# Changes to a nanobody against a Rho-binding antiterminator

The target is the Rho-binding antiterminator of Pseudoteredinibacter isoporae.

Target sequence: MLSCQIYDVLELCCIYHLAIKVELESGQCVHGVPSDLGKDHSGDEILEILLHAVPSKTKHAIKLSQIVSIEALVQNPHFDKVEFLPENKK

Starting nanobody, numbered sequentially along the chain: QVQLVESGGGLVQAGGSLRLSCAASGSTFGIALMGWYRQAPGKQREVVATSLSEDEIYYADSVKGRFTISRDNDKNTVDLQMNNLKPEDTADYYCRADQDSSIDRSGDYWGQGTQVTVSS

The two are predicted to dock like this:
């Protein structure tokens, strides 16, 4: 389970369409605009994000359990970078 | 590896203008983010302007309407036109280029910085 503070930040990103960099446990980094929090059909918590690294923007689902950190790519009053620490992923 | 070469910093009077330039070279495939950040003495580094693509451009509130970022994906350059400069804009300015990675290619690259000093 992620902490309430992490869920609040993710929700703010979706509400305000804040562009972010997402670092995954695989070592991959992707850049895009989050749109929603939800669950996939297996019940895993996901972040829906519109990725901007392609000629046409495409919607992707990222499992929250795979996220290591998020970084704001735009100035905002809420956060600069949030790390998904191991104790926050239980 | 990506190398970033910055230029254009200097001393300018308040109300003046400067243009910062940054060119990325090397293994530049997959660069998603290019942008400009700044750090004033005793402060944390902050975002000034970023580009996820030529059409997805973002500015900090304090520079909106005064600064213009421009990006050329063919030349892998990102420039920052700074108009109506204020003493509060005094900082070291850093270029950034960050790749969307596959497992075989990733990197978050920063320039060495260029000093901008705005005198009153």
């Amino acid at each position: 389970m992620l902490s309430c503070q992490i869920y609040d930040v993710l929700e703010l990103c979706c509400i305000y369409h804040l562009a972010i960099k997402v670092e995954l446990e695989s070592g991959q980094c992707v850049h895009g605009v989050p749109s929603d929090l939800g669950k996939d059909h297996s019940g895993d918590e996901i972040l829906e994000i519109l990725l901007h690294a392609v000629p046409s923007k495409t919607k992707h689902a990222i499992k929250l359990s795979q996220i290591v950190s998020i970084e704001a790519l735009v100035q905002n009053p809420h956060f600069d970078k949030v790390e998904f620490l191991p104790e926050n992923k239980k | 590896q990506v190398q970033l070469v910055e230029s254009g910093g200097g001393l300018v009077q308040a109300g003046g203008s400067l243009r910062l330039s940054c060119a990325a070279s090397g293994s530049t495939f997959g660069i998603a983010l290019m942008g400009w950040y700044r750090q004033a003495p005793g402060k944390q580094r902050e975002v000034v302007a970023t580009s996820l693509s030529e059409d997805e451009i973002y500015y900090a509130d304090s520079v909106k309407g005064r600064f213009t970022i421009s990006r050329d994906n063919d030349k892998n350059t990102v420039d920052l036109q700074m108009n109506n400069l204020k003493p509060e804009d005094t900082a070291d300015y850093y270029c950034r280029a960050d790749q969307d990675s596959s497992i075989d290619r990733s990197g978050d690259y920063w320039g060495q910085g260029t000093q901008v000093t705005v005198s009153s």

Nothing here is measured: the structures and outcomes are all computed predictions.

1. Would T50L/Y58F/I103Y hurt the starting nanobody's grip on the target? Yes, predicted binding weakens, and the starting design remains the incumbent, the best so far. In the binder's CDR2, Thr50 hydrogen-bonds to the backbone of target Leu73, and Tyr58 lies against target Ala19 and Val74. Ile103 in CDR3 only grazes target Ser26. Leucine lacks threonine's hydroxyl, which may explain the loss, but the variant cannot be placed reliably and any of the changes could contribute.

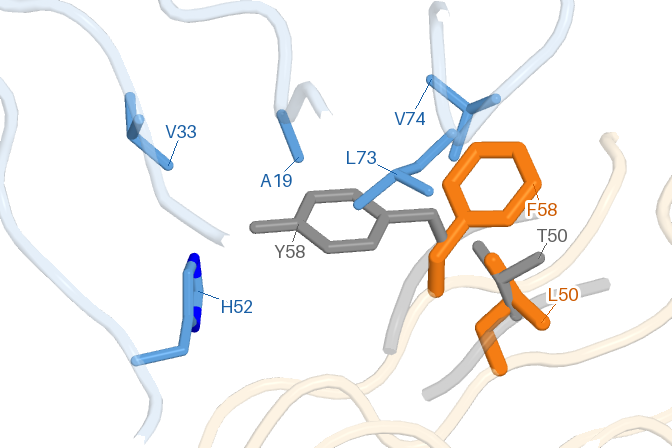
Y58F and T50L near target Ala19, Leu73 and Val74, with old side chains gray, new ones orange and target residues blue. Here and below, any dashes link polar atoms that lie close in one sampled model; the discussion ignores those that don't recur across predictions.

2. What is the verdict on L52I/R96Y? Unfavourable, with much weaker predicted binding. Binder Leu52 in CDR2 rests against target His31 and His52, while Arg96 in CDR3 forms a salt bridge with target Glu71. No dependable pose emerges for the variant. Tyrosine would remove the arginine's repulsion from target Lys21, but also its salt bridge, and isoleucine's earlier branch may fit the histidines less well.

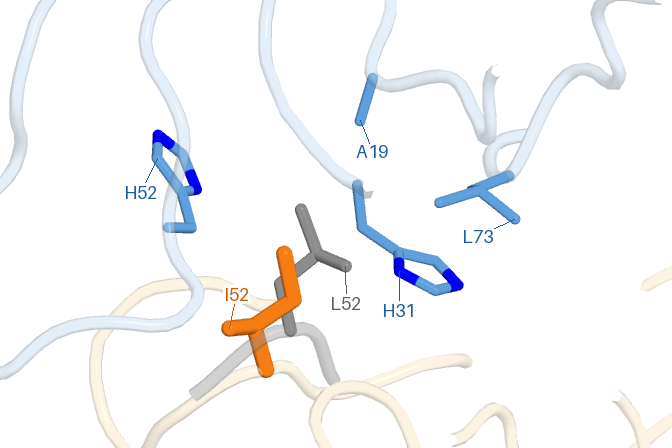
L52I overlaid on the earlier design's pose, near target His31 and His52.

3. Does Y58H/D100N/S101G make the binder stick better? No, modelled binding is worse. In CDR3, Asp100 hydrogen-bonds to the backbone and side chain of target His31, and Ser101 engages the backbone of target Cys29 through its own backbone and hydroxyl. The variant's placement is uncertain. Glycine loses that hydroxyl and may loosen the loop, asparagine is a weaker acceptor than aspartate, and histidine offers target Ala19 and Val74 a smaller, more polar ring.

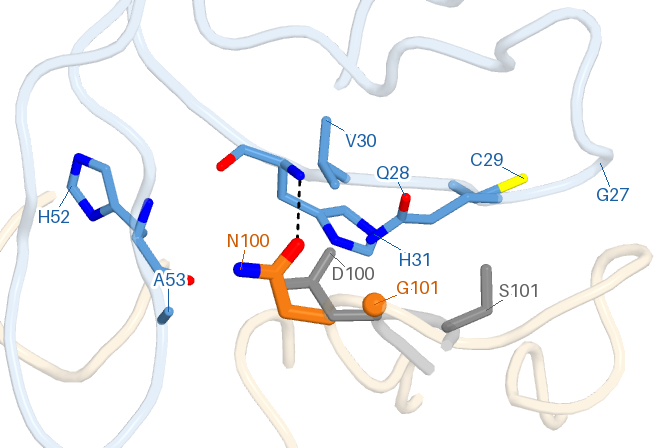
D100N and S101G beside target Cys29, Val30 and His31.

4. Is R96Y/Q99T/D108W worse at binding than the incumbent? Yes, it is predicted to be far worse. Binder Arg96 pairs with target Glu71 and binder Asp108 with target Lys21, whereas Gln99, also in CDR3, merely brushes target Cys29 and His31. The new contacts cannot be read with confidence, but replacing charged partners with bulky neutral rings is a plausible cause.

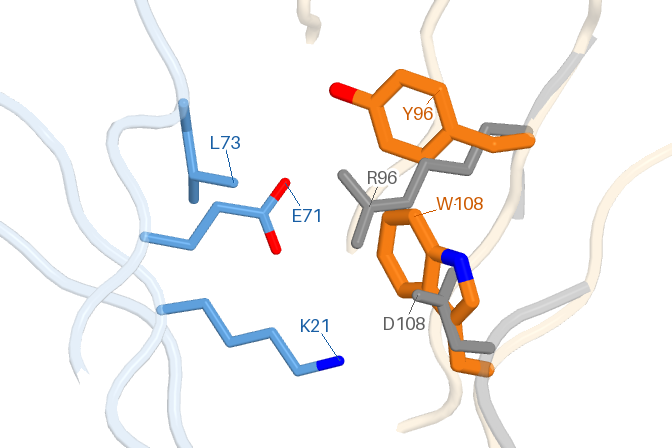
D108W and R96Y overlaid on the earlier pose, near target Lys21, Glu71 and Leu73.

5. Can D98G/D100R be ordered without fear of losing binding? No, binding is expected to drop sharply. Asp98 in CDR3 forms a salt bridge with target Lys21 and, like binder Asp100, hydrogen-bonds to target His31. The variant finds no convincing position. Neither glycine nor arginine can stand in for a carboxylate, so the loop probably loses its hold on this patch.

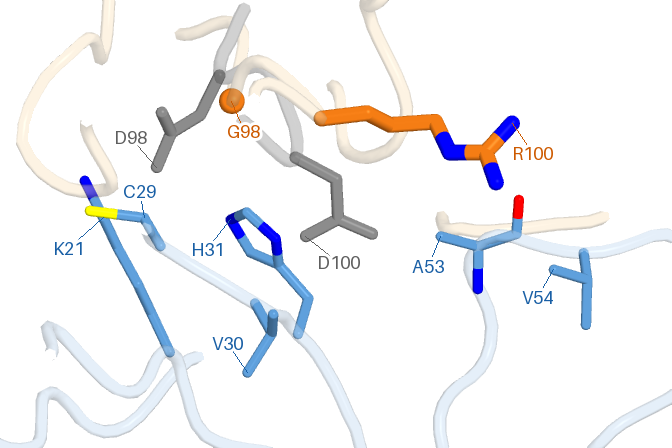
D100R and D98G overlaid on the earlier pose, near target Lys21, His31 and Ala53.

6. Would T50L/S101F/S102D loosen the binder's hold? Yes, predicted binding weakens greatly. The changes remove the hydroxyls with which binder Thr50 and Ser101 reach the target backbone at Leu73 and Cys29, respectively. Binder Ser102 only skims target Gln28. Greasy side chains cannot replace those hydrogen bonds, and phenylalanine may crowd the target strand, though there is no trustworthy pose to confirm it.

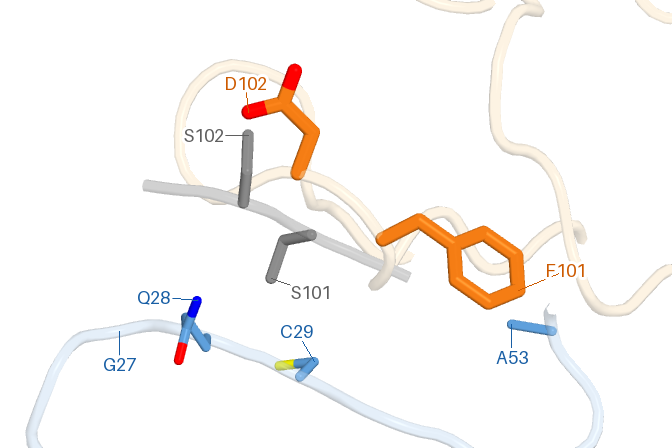
S101F and S102D overlaid on the earlier pose, near target Gly27, Gln28 and Cys29.

7. How does Y58H/R96E/D98G fare? Badly, with far weaker computed binding. Glutamate at binder position 96 would face target Glu71 with a like charge, and glycine at 98 gives up the links to target Lys21 and His31. These seem likelier causes than the smaller ring at 58, but the bound arrangement is unresolved and the effects cannot be separated.

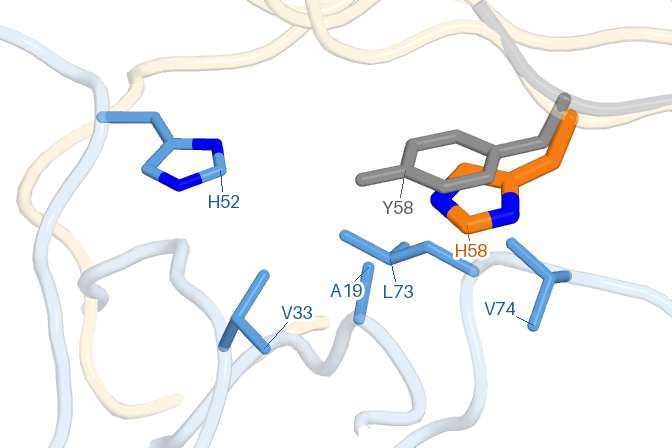
Y58H overlaid on the earlier pose, near target Ala19 and Val74.

8. Does S53D/Y58H/S101V help the binder stick? No, predicted binding is much worse. Ser53 in CDR2 has no steady contact to lose, unlike binder Tyr58 and Ser101. The variant has no reliable pose. Valine cannot reproduce serine's side-chain hydrogen bond to target Cys29, and histidine may cover target Ala19 and Val74 less well than tyrosine.

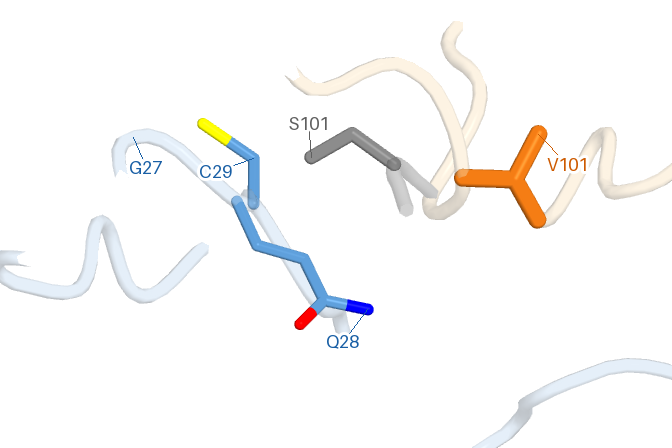
S101V beside target Gly27, Gln28 and Cys29.

9. Is F29S/S53D/D104G a poorer binder than the incumbent? No, it is predicted to be far better, and it becomes the new incumbent. Binder Asp53 now lightly touches target His52 and Lys57, where a negative charge should be welcome, and binder Ile103 gains contact with target Ala53. Positions 29 in CDR1 and 104 in CDR3 make no steady target contact before or after. Glycine may let CDR3 settle closer, but these modest new contacts do not fully explain so large a gain, and no change can be credited alone.

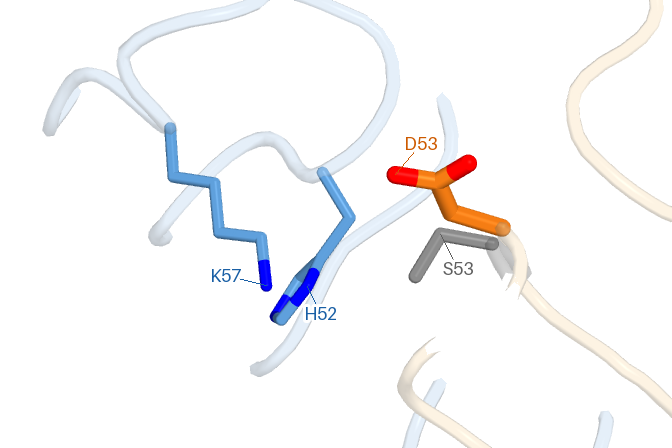
S53D beside target His52 and Lys57.

10. Can T28I/G107P be added without sacrificing binding? No, a large drop is predicted. Neither position 28 in CDR1 nor 107 in CDR3 holds a steady target contact, before or after. Yet binder Asp100 loses its packing against target Val30 and His31, and binder Ile103 leaves target Ala53. Proline restricts the backbone where glycine leaves it free, so it may reshape CDR3 from a distance.

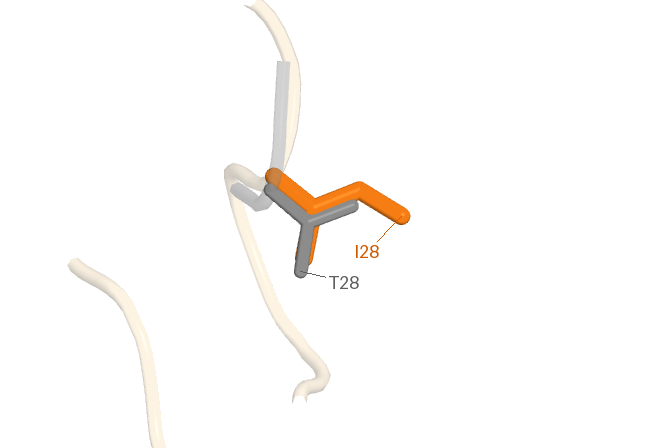
T28I, with no target residue near enough to draw.

11. Would T50R/E56Q hurt the binder's grip? Yes, modelled binding weakens severely. In CDR2, Arg50 trades threonine's hydrogen bond to target Leu73 for a salt bridge with target Glu71, a hydrogen bond to the target's Ala72 backbone and packing against Leu73. Binder residue 56 shifts from target His52 to Ala19 and Val74. Binder Ala32 gains target Ala53, while framework Val47 and Ala60 lose target Gln75. The long arginine may push the binder into a poorer seat despite its attractive new contacts.

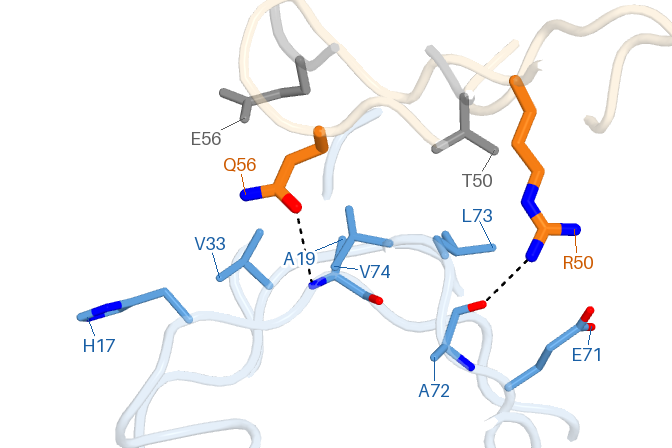
T50R and E56Q among target Ala19, Glu71, Ala72, Leu73 and Val74.

12. What is the verdict on G30S/S101V/G107P? Strongly unfavourable for predicted binding. Binder Gly30 and Gly107 have no steady target partner, whereas Ser101 rests against target Gln28 and hydrogen-bonds to target Cys29. The variant cannot be confidently positioned. The missing hydroxyl and a stiffened CDR3 are both suspects, as in rounds 8 and 10.

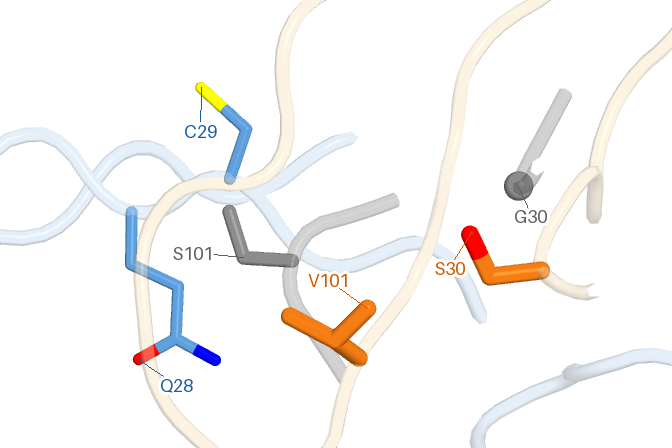
S101V and G30S, shown with target Gln28 and Cys29.

13. Does L33F/D108E make the binder stick better? Yes, predicted binding improves, and both changes join the incumbent. In CDR1, Phe33 keeps leucine's contact with target Leu73 and also reaches target His31, suggesting that a broad ring fills this space better. Binder Glu108 retains the salt bridge with target Lys21, though it approaches the like charge of target Glu71. Binder Glu56 gains target Val33, and binder Tyr58 leaves target Ala19 to lie against target Gln75 and hydrogen-bond to its backbone. Binder Ala32 and Ala60 lose target His31 and Gln75, respectively. Either change could drive the gain.

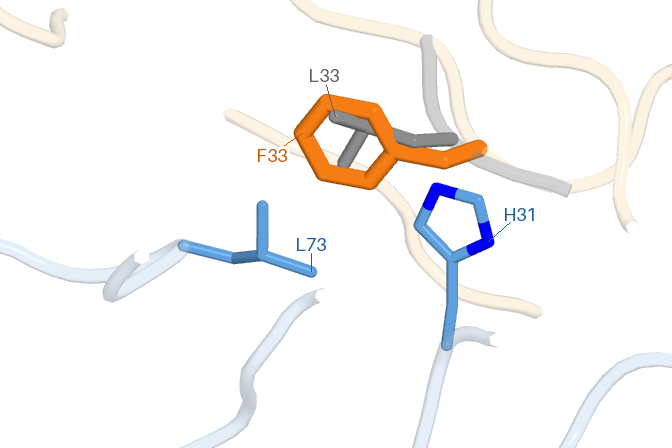
L33F beside target His31 and Leu73.

14. Is D53Y/D100G/E108D worse at binding than the incumbent? Yes, far worse in the prediction. Binder Asp53 by now hydrogen-bonds to target His52, and binder Asp100 nestles among target Val30, His31 and Ala53. The variant yields no credible pose. Aspartate at 108 pairs with target Lys21 in earlier incumbents, so suspicion falls mainly on the other changes, especially the loss of Asp100's hydrogen bonds to target His31.

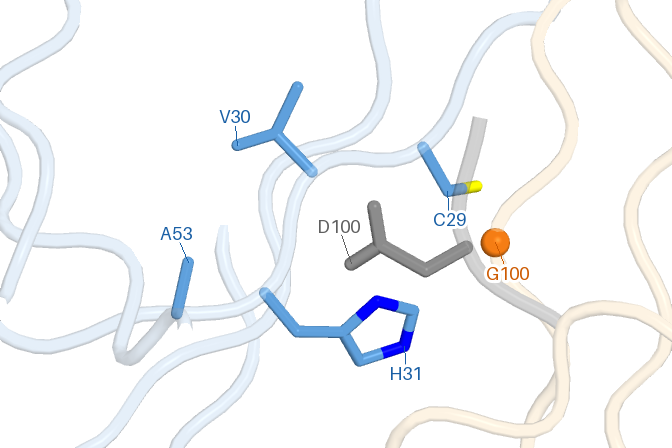
D100G near target Val30, His31 and Ala53.

15. Is R96L/D98N/I103P safe to order? No, binding is expected to fall steeply. Leucine and asparagine cannot keep the salt bridges to target Glu71 and Lys21. Proline may also bend CDR3 where Ile103 lies against target Ala53 and Val54. With the variant's position unsettled, these remain inferences from the old contacts.

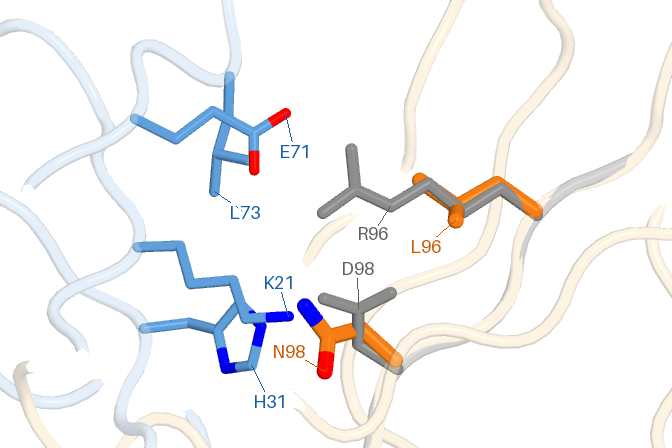
D98N and R96L overlaid on the earlier pose, near target Lys21, His31 and Glu71.

16. Would F33I/Q99N weaken the binder's hold? Yes, computed binding declines. Binder Ile33 still touches target His31 and Leu73, and binder Asn99 brushes His31 but no longer target Cys29. Binder Glu56 loses target Val33, and binder Tyr58 gives up target Gln75 to return to Ala19. Framework Val47 and Ala60 gain target Val74 and Gln75, respectively. Much of round 13's rearrangement thus reverses with Glu108 still present, suggesting that the ring at 33 supports it, although Q99N may contribute.

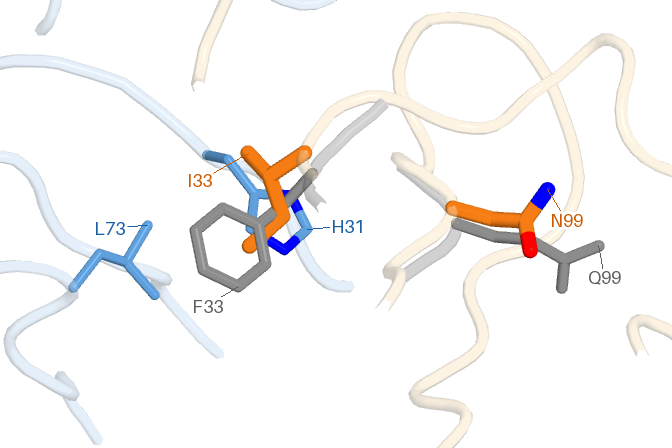
F33I and Q99N near target His31 and Leu73.

17. How does D98N/S101G fare? Poorly, with much weaker predicted binding. Asparagine keeps the shape of binder Asp98 but lacks the charge that pairs with target Lys21. Glycine removes the side chain that meets target Gln28 and Cys29. No firm pose is available, but the result suggests that even small chemical losses matter in this part of CDR3.

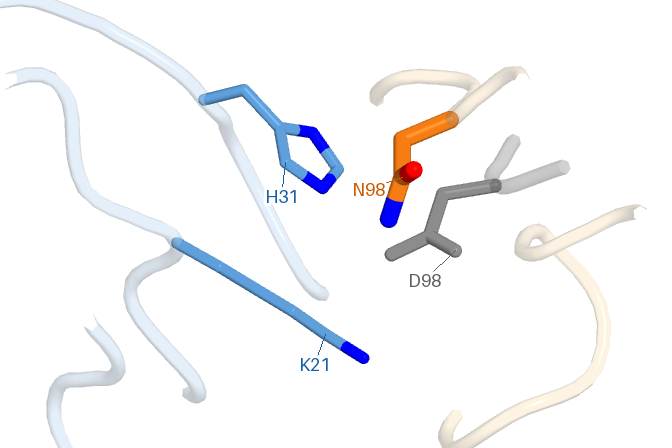
D98N beside target Lys21 and His31.

18. Does S101V/I103G/S106Y improve the binder's attachment? No, modelled binding is far worse. Ser106 in CDR3 hydrogen-bonds to the backbone of target Gly27 and touches target Cys29, the partner of binder Ser101. Valine and tyrosine probably fit this strand less well than the small serines, while glycine forfeits isoleucine's contact with target Ala53 and Val54. The variant's placement is too uncertain to check this.

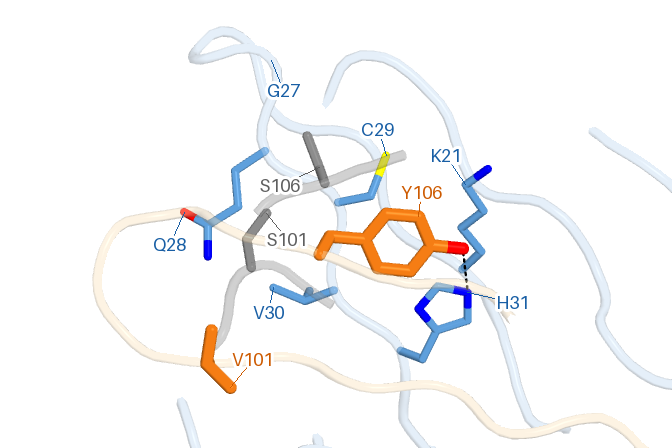
S106Y and S101V near target Gly27, Gln28 and Cys29.

The best design overall comes from round 13 and carries F29S/L33F/S53D/D104G/D108E. It is predicted to bind far better than the start, with a confidently modelled interface.

Final sequence: QVQLVESGGGLVQAGGSLRLSCAASGSTSGIAFMGWYRQAPGKQREVVATSLDEDEIYYADSVKGRFTISRDNDKNTVDLQMNNLKPEDTADYYCRADQDSSIGRSGEYWGQGTQVTVSS

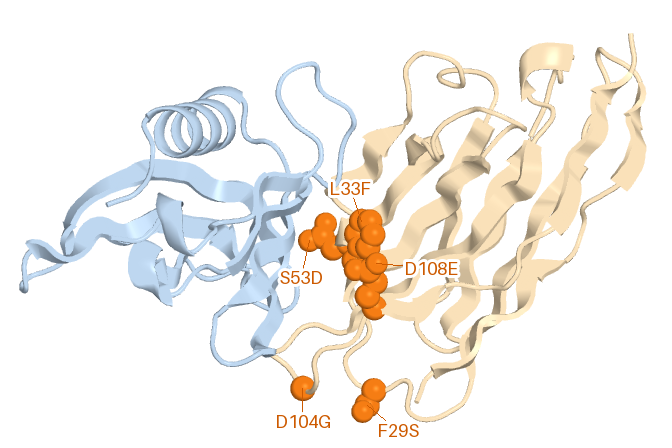
The whole final complex, with the target pale blue, the binder pale orange and side chains that differ from the start as orange spheres.

The predictions favour a CDR3 that matches the charges and exposed backbone of the target's strands. That means binder Arg96 opposite target Glu71, acids at binder positions 98 and 108 around target Lys21, and binder Asp98 and Asp100 hydrogen-bonding to target His31. Small hydroxyl side chains at binder positions 101 and 106 suit the target backbone at Cys29 and Gly27, while hydrophobic Ile103 covers target Ala53 and Val54.

Elsewhere on the binder, they favour an aromatic ring at 33 against target His31 and Leu73, Thr50 for the backbone of target Leu73, and Tyr58 against target Val74 and Gln75. Binder Leu52 and the acidic Asp53, Asp55 and Glu56 complement the patch around target His52 and Lys57.

The predictions discourage neutralising or reversing the charges at binder positions 96, 98 and 100, replacing Thr50 or Ser101, and putting proline at 103 or 107. Because every round combines changes, each of these preferences is an inference about a position that is never tested alone.